Mutating a minibinder against the sporulation protein YdcC

The starting design was a 63-residue minibinder of four helices, modelled against the sporulation protein YdcC from Peptostreptococcaceae. All structures and binding outcomes described here were computed from predicted complexes, and none was measured.

Target sequence: MKKWIACSLLFLYLLTGCRQSTDEDVYYKLHKKISSITSYSCIAQVTVIGNRSPSEYTLRHYFKAPDYYELEVLEPDNIKGKITIYQNEKVIVKNPNVPDEYKFTQKGKENKYLFVGDFVKNILQNEDLNVSSDSNFLILDTLIPDRSIYFHRSRLYIDKQTLKPHKMEIVDINGKVRFSVIYREFKYNVE

Starting binder: GSLYYSLYSKSLFGFVPELYDEYYEELAEDISEEEDLDEADLHARVIEAILQGDFEAVYRRRQ

This is the structural model for those sequences.
């Protein structure tokens, strides 16, 4: 009878040891995964938050390395099918049922923001990154330097089993969420 | 580049904050002509214009 109790305690001890190692392994695997991304796609449910009722959008998002970025509006229906493309520092907007598109040059400088793929490379070099976890997610929280008071910190939630983004939050200087995304159907390295 | 890449994680789409910084004044001026909004709501409306691809004010000024 006492041997069974000792075996049970040993089993519980092994479980607790593996949990910490697993979280460090997830962070390392994520770093490796993100560093090698050639493309990704997802459906993004976006919420924009001012002081009044939030606004919600559903978008299809596609990225292809090194610098192709695409948004297509899926909801709301009144703007469904609009496509915004960023490539070679140009913004191109295509409206559905309009024969012509219009484009203009973005003049971004040192503050160019890039893709989920580059996030992990910056983690290794960014000393103000805070890493935490819960049972389901690895949570990456980093300062957004030189931004408005509404773009103060970003918080990225990574599913620990799939290594895919689940949620991103951008918070203001008071800690209020101002911009959030729920990722659905996220796929790495789509053709 | 490490600081440049550390800013990527604040954006769902990789360019929303860049477009915000680049075009905020033009978009906010156009929106403010139609509505009297506090600063937080104006910020939100500029982000919404970017998400919708609503750059008509920018395009018109370049004609």
């Amino acid at each position: 009878m006492k041997k069974w109790i000792a075996c049970s305690l040993l089993f519980l001890y092994l479980l607790t040891g593996c949990r910490q190692s697993t979280d460090e392994d997830v962070y390392y695997k994520l770093h490796k995964k993100i560093s090698s991304i050639t493309s990704y796609s997802c459906i993004a449910q976006v919420t924009v938050i001012g002081n009044r009722s939030p606004s919600e959008y559903t978008l299809r998002h596609y990225f292809k390395a090194p610098d192709y970025y695409e948004l297509e509006v899926l909801e709301p229906d009144n703007i469904k099918g609009k496509i915004t493309i960023y490539q070679n520092e140009k913004v191109i907007v295509k409206n559905p049922n309009v024969p012509d598109e219009y484009k203009f040059t973005q003049k971004g400088k040192e503050n160019k923001y890039l893709f989920v793929g580059d996030f992990v490379k910056n983690i290794l070099q960014n000393e103000d990154l805070n890493v935490s976890s819960d049972s389901n997610f690895l949570i990456l929280d980093t300062l957004i330097p030189d931004r408005s008071i509404y773009f103060h910190r970003s918080r990225l939630y990574i599913d620990k089993q799939t290594l895919k983004p689940h949620k991103m939050e951008i918070v203001d200087i008071n800690g209020k969420v101002r911009f959030s995304v729920i990722y659905r159907e996220f796929k790495y390295n789509v053709e | 580049g490490s600081l440049y890449y550390s800013l990527y994680s604040k954006s769902l789409f990789g360019f929303v904050p860049e477009l915000y910084d680049e075009y905020y004044e033009e978009l906010a001026e156009d929106i403010s002509e139609e509505e009297d909004l506090d600063e937080a709501d104006l910020h939100a409306r500029v982000i919404e214009a970017i998400l919708q691809g609503d750059f008509e004010a920018v395009y018109r000024r370049r004609q």

The binder's third helix supplied much of the interface. Its Asp41 formed a salt bridge with target Arg52, its Glu48 and Gln52 hydrogen-bonded to target Tyr57, and its Ile47 and Leu51 rested against target Phe179. The fourth helix covered target Tyr102 and Phe104, while the first two helices both met target Tyr113. Each mutant was made from the current lead, meaning the best design so far, and compared with it.

The first mutant, Ser11Leu/Glu22Asp, was predicted to bind far more weakly than the starting design. Binder Ser11 had made no steady contact, whereas Glu22 had hydrogen-bonded to the backbone of target Lys107. The shorter aspartate may have fallen short of that partner, but the mutant could not be placed reliably, so its contacts were unknown.

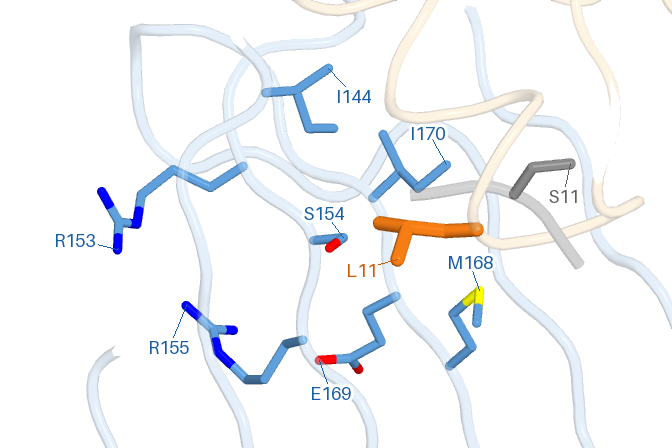
Ser11Leu on the starting pose, with the old side chain gray, the new one orange, and target residues including Ile144, Ser154 and Met168 blue. Only one of the repeated predictions is pictured each time, with dashes for its possible hydrogen bonds; a bond that most other predictions lack is treated as absent in the text.

Tyr23Ile/Gln52Tyr scored far below the current lead. Binder Tyr23 had lain against target Phe104 and Gln106, and binder Gln52 had bonded to target Tyr57. No dependable pose emerged. Either losing a flat ring or replacing a slim amide with a bulky one could have spoiled the fit.

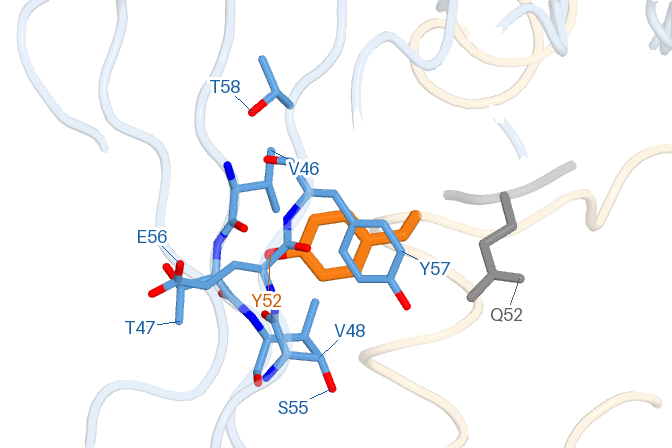
Gln52Tyr on the starting pose, with target Val48, Ser55 and Tyr57.

Lys10Glu/Glu39Gln was expected to hurt badly. The original side chains had touched target Tyr113 and Tyr150, respectively. One charge was reversed and another removed, but neither had been in a salt bridge with the target and the new placement was uncertain, so the contacts offered little explanation.

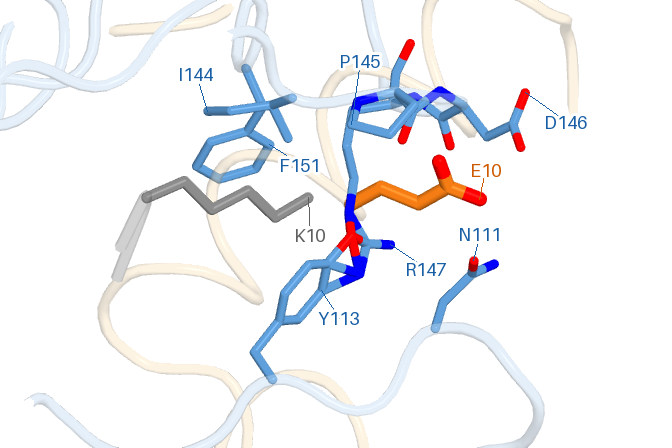
Lys10Glu on the starting pose, with target Tyr113, Asp146 and Arg147.

Phe15Leu/Ala40Lys was expected to be a weaker binder. Binder Phe15 had only grazed target Leu71 and Tyr113, while binder Ala40 had sat against target Tyr150. A long, charged lysine may have suited that spot less well than a methyl group, although there was no trustworthy pose to show it.

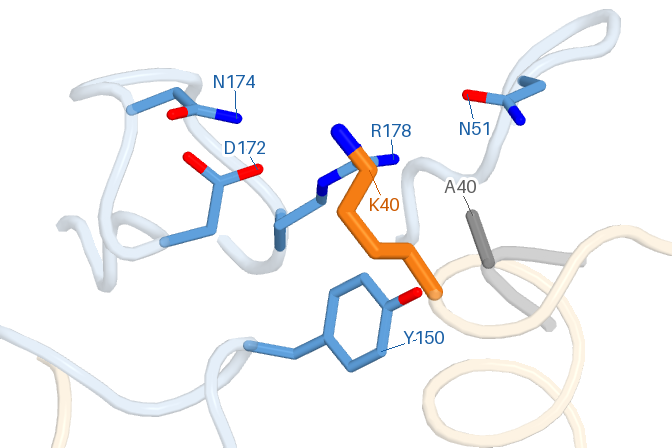
Ala40Lys on the starting pose, with target Asn51, Tyr150 and Arg178.

With Ser9Gly/Glu18Tyr, predicted binding was much weaker. Binder Ser9 had brushed target Phe119, and binder Glu18 had leaned on target Tyr113. The mutant's position was unresolved. Glycine tends to loosen helices, which offered one possible cause.

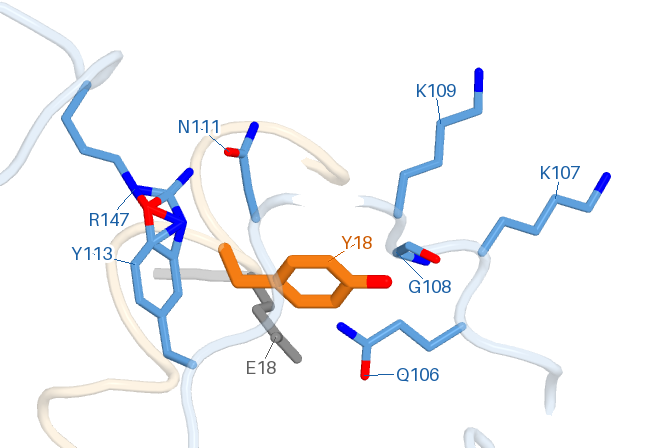
Glu18Tyr on the starting pose, with target Gln106, Lys107 and Tyr113.

Tyr4Phe/Glu18Tyr scored above the starting design and became the current lead. Both new side chains made only light contact, Phe4 with target Tyr27 and Tyr18 with target Gln106 and Glu110. The binder shifted, however, bringing its Leu12 onto target Tyr40 and its Val16 onto target Phe179, and this added hydrophobic packing may have accounted for the gain. Glu18Tyr had now appeared in two mutants with opposite outcomes, a reminder that a pair's result cannot simply be assigned to one member.

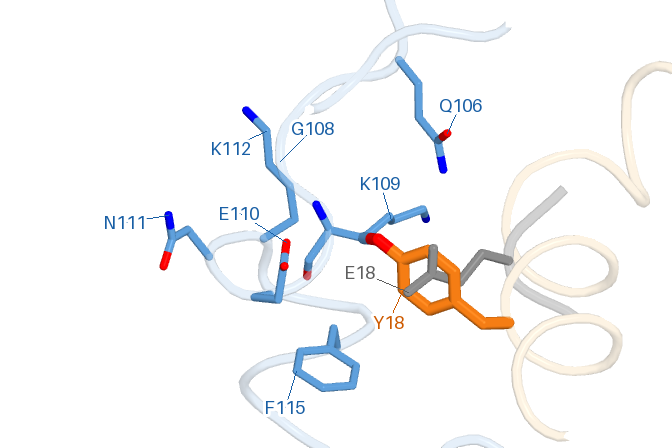
Glu18Tyr with target Gln106, Glu110 and Phe115.

Phe4Trp/Glu56Val was predicted to bind more weakly than the new lead. Binder Trp4 reached target Leu124, and Val56 kept the glutamate's contact with target Tyr102. But the pose moved, separating binder Glu22 from target Gln106 and binder Tyr23 from target Val91. The larger ring's local gain was apparently outweighed elsewhere.

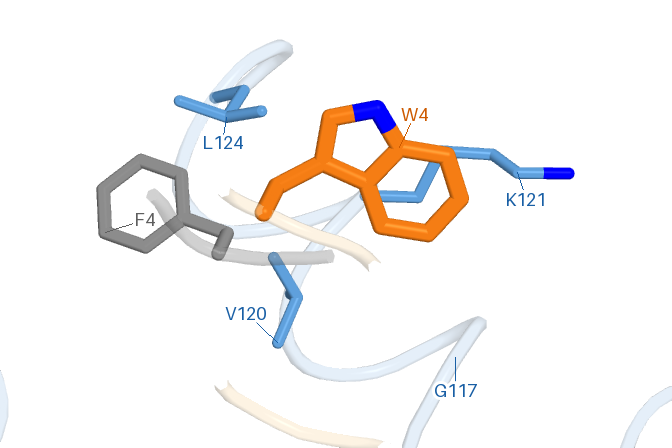
Phe4Trp, with the earlier binder overlaid on the new pose, beside target Val120, Lys121 and Leu124.

Leu3His/Asp38Phe scored far below the current lead. Binder Leu3 had made glancing contact with target Tyr27, and Asp38, in a binder loop, had hydrogen-bonded to target Asn51. A phenylalanine side chain cannot make that bond, which may be part of why no credible pose was found.

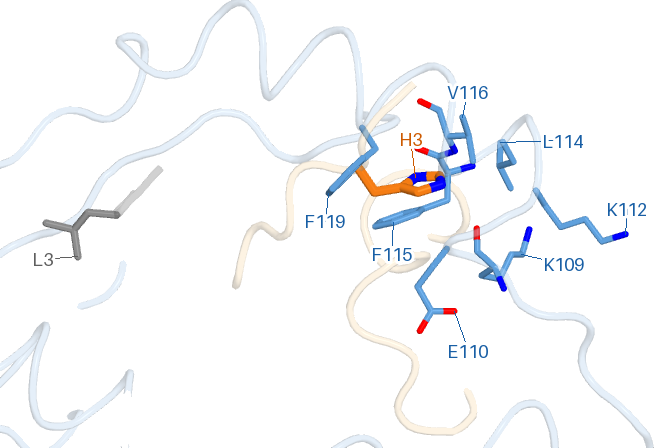
Leu3His on the lead's pose, with target Leu114, Phe115 and Phe119.

Tyr23Phe/Val58Ile was expected to be a much weaker binder. Both original residues had pressed against target Phe104, with Tyr23 also meeting target Val91 and Gln106. Removing a hydroxyl and adding a carbon are modest changes, yet the complex could no longer be modelled with confidence. The old contacts did not explain so large an effect.

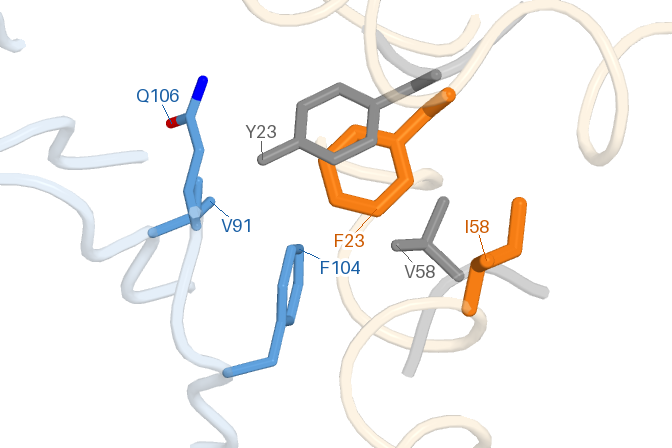
Tyr23Phe and Val58Ile on the lead's pose, with target Val91, Phe104 and Gln106.

For Leu3Val/Asp41Gly, the prediction was far weaker binding. Binder Leu3 had been marginal, but Asp41 had bonded to the backbone of target Asn51 and Arg52 and paired with the arginine's charge. Glycine has no side chain to do either job, making it the likelier, though unproven, reason the mutant lacked a reliable pose.

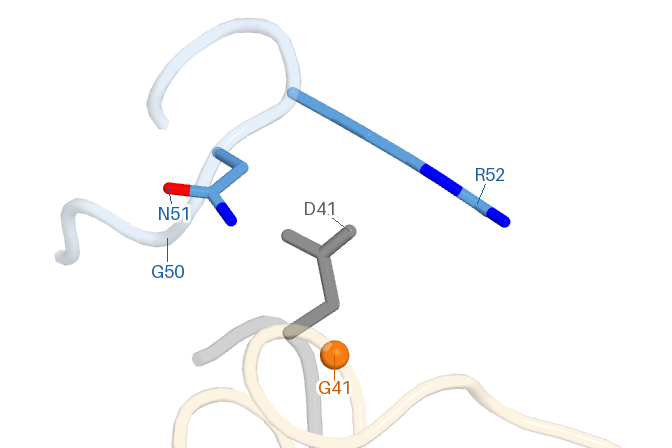
Asp41Gly on the lead's pose, with target Gly50, Asn51 and Arg52.

Phe15His/Tyr23Lys was expected to hurt greatly. In the lead, binder Phe15 lay against target Tyr69 and Tyr86, and binder Tyr23 against target Val91, Phe104 and Gln106. The mutant's placement was doubtful, plausibly because polar and charged groups matched these largely aromatic surfaces poorly.

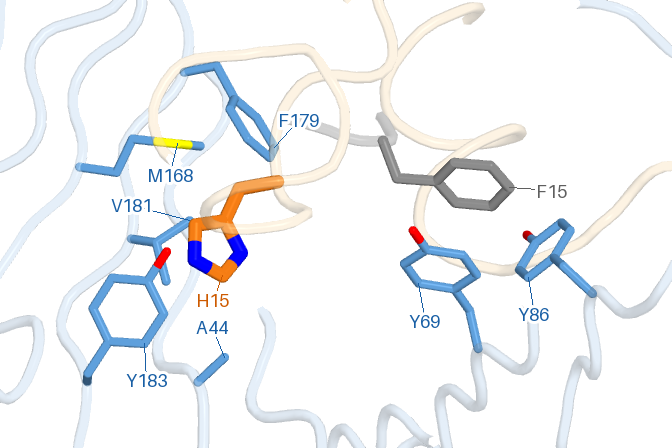
Phe15His on the lead's pose, with target Tyr69, Tyr86 and Phe179.

Asp21Asn/Phe55Leu was predicted to bind more tightly, and both mutations were carried forward. Binder Asp21 had been close to the like charge of target Asp146, whereas the neutral Asn21 met target Phe119. Binder Leu55 gave up the ring's contacts with target Thr84 and Val91, kept Phe104, and made a backbone hydrogen bond to target Tyr102. The pose shifted too, shedding some second-helix contacts while bringing binder Leu3 onto target Leu30 and binder Phe4 onto target Val131 and Thr142. Relief of charge repulsion may have helped, but neither mutation was tested alone.

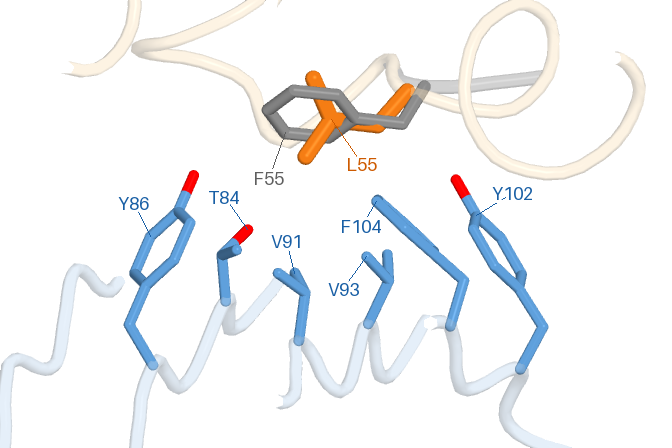
Phe55Leu with target Thr84, Val91, Tyr102 and Phe104.

Leu19Asp/Asp38Tyr scored far below this lead. Binder Leu19 had rested on target Tyr86, and binder Asp38 had still bonded to target Asn51. With no convincing pose to inspect, the likely costs were a charge at a hydrophobic contact and the loss of the loop's hydrogen bond.

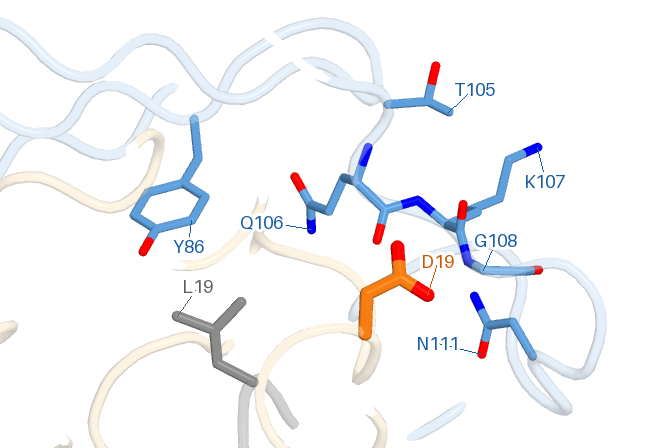
Leu19Asp on the lead's pose, with target Tyr86, Gln106 and Lys107.

Ser9Ala/Leu12Val was predicted to bind much more weakly. Binder Ser9 had made a backbone hydrogen bond to target Tyr69, and binder Leu12 had touched target His61. The mutant could not be positioned with any certainty. Alanine can in principle keep a backbone bond, so suspicion fell more on valine, which is shorter than leucine and less suited to a helix.

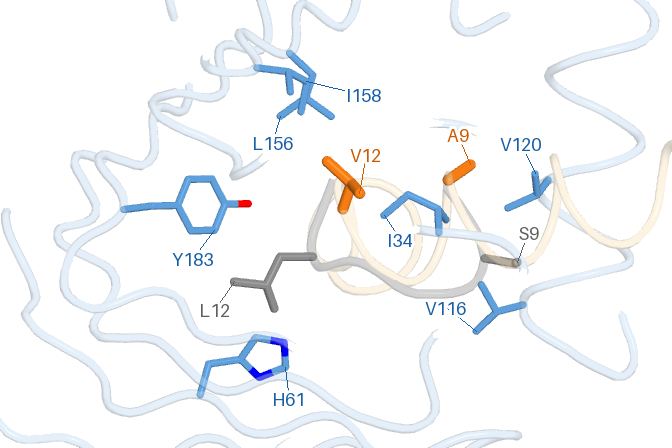
Ser9Ala and Leu12Val on the lead's pose, with target Ile34, His61 and Leu156.

Phe15Glu/Gln52Trp was expected to be a far weaker binder. It removed the ring lying against target Tyr69 and Tyr86, along with the amide bonded to target Tyr57, and gave no secure pose. Every replacement tried at binder positions 15 and 52 had accompanied a decline, suggesting that the originals fitted well, although each came with a second mutation.

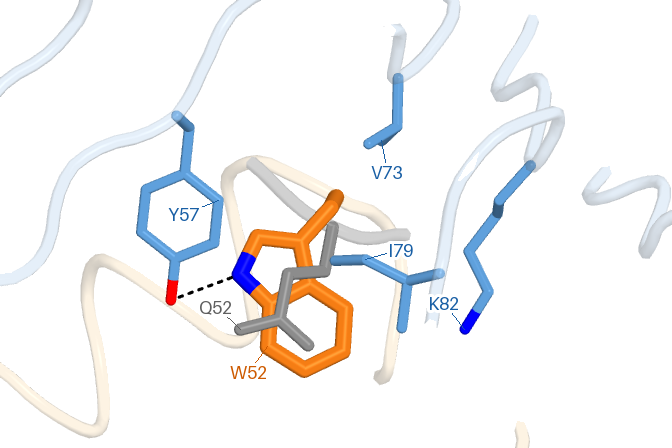
Gln52Trp with target Tyr57, Val73, Ile79 and Lys82.

Lys10Gly/Pro17Met was expected to help, and this mutant became the current lead. Binder Gly10 lost the lysine's contacts with target Ile34, Ile37 and Phe63, but kept a backbone hydrogen bond to Tyr40 and added one to His61. Its neighbours Ser11 and Leu12 gained backbone bonds to target Tyr40 and His61, respectively. Binder Met17 retained the proline's contact with target Phe151 but not Phe119. The new backbone bonding may have outweighed the packing lost here and at binder Phe4, Phe13 and Val16.

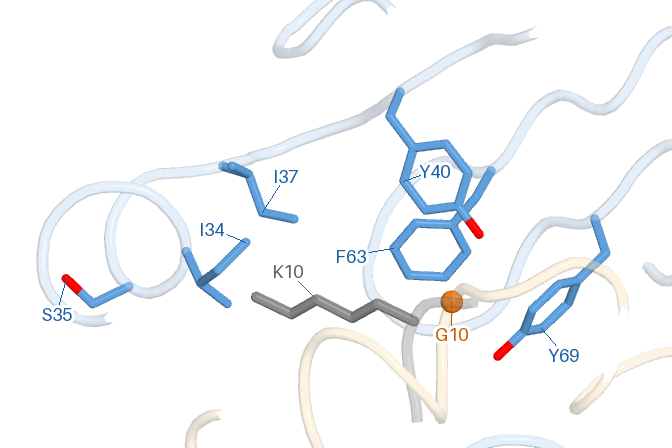
Lys10Gly with target Ile34, Ile37, Tyr40 and Phe63.

Gly10Phe/Tyr59Arg scored about level with the current lead and was not kept. Binder Phe10 nestled among target Ile34, Ile37, Tyr40 and Phe63, but the backbone bonds from binder positions 10 and 12 to target His61 disappeared. Binder Arg59 held on to target Tyr102 and lost Phe104. Gains and losses seemed to cancel, and position 10 evidently had room for a large side chain.

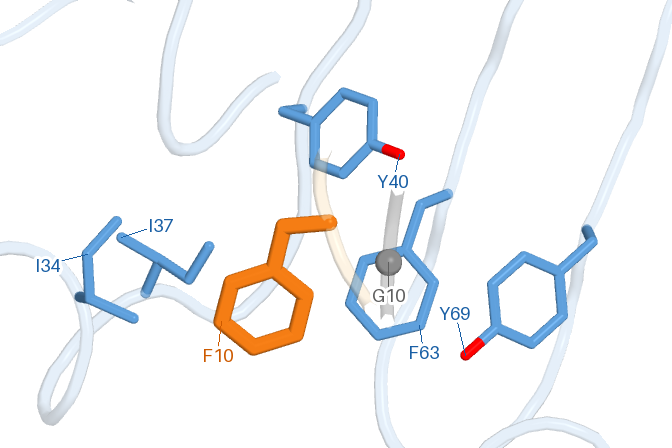
Gly10Phe with target Ile34, Ile37, Tyr40 and Phe63.

Leu7Val/Gly53Tyr was predicted to bind far more weakly. Binder Leu7 had packed against target Ile34 and Leu156, whereas Val7 only skimmed target Tyr40. Binder Tyr53 traded the glycine's backbone bond to target Lys82 for broad packing and bonds to the backbone of target Leu71 and Glu72. Meanwhile the binder shifted, and its Gly10 lost the bonds to target Tyr40 and His61. Rich contacts at one position apparently could not repay the disruption around the first helix.

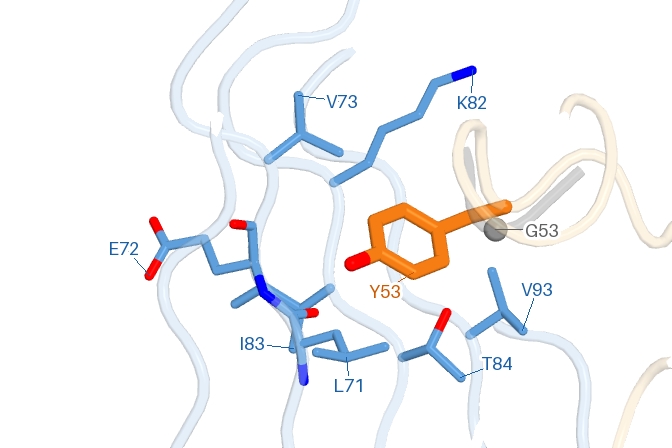
Gly53Tyr with target Leu71, Glu72, Val73 and Lys82.

The best design overall therefore carried Tyr4Phe/Lys10Gly/Pro17Met/Glu18Tyr/Asp21Asn/Phe55Leu. It scored far above the starting design, and its interface was predicted with confidence.

Final binder: GSLFYSLYSGSLFGFVMYLYNEYYEELAEDISEEEDLDEADLHARVIEAILQGDLEAVYRRRQ

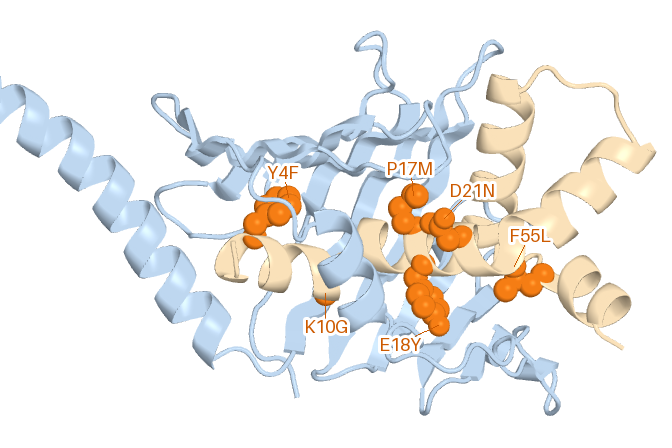
The whole final complex, with the target pale blue, the binder pale orange and the side chains that differ from the start as orange spheres.

The predictions favored a broad hydrophobic interface with well-placed polar anchors. In the first helix, binder Leu3 and Leu7 covered target Ile34, and binder Phe4 met target Leu124, Leu129 and Leu140. Binder Leu12, Phe13, Ile47 and Leu51 gathered around target Phe179. Aromatic rings at binder positions 15 and 18 lay against target Tyr86, binder Leu19 and Tyr23 met target Val91, and binder Leu55, Val58 and Tyr59 covered target Phe104. The favored polar side chains were binder Asp38 and Asp41 at the target's Asn51 and Arg52 loop, and binder Glu48 and Gln52 at target Tyr57. The binder's backbone at positions 9 to 12 added bonds to target Tyr40, His61 and Tyr69.

Because mutations came in pairs, lessons about single positions remained inferences. Within that limit, the predictions favored a neutral residue over an acid at binder position 21. They argued against polar or charged replacements for binder Phe15, Leu19 and Tyr23, against shortening Leu7 or Leu12, against removing the polar anchors, and against added bulk that won local contacts while moving the rest of the binder out of place.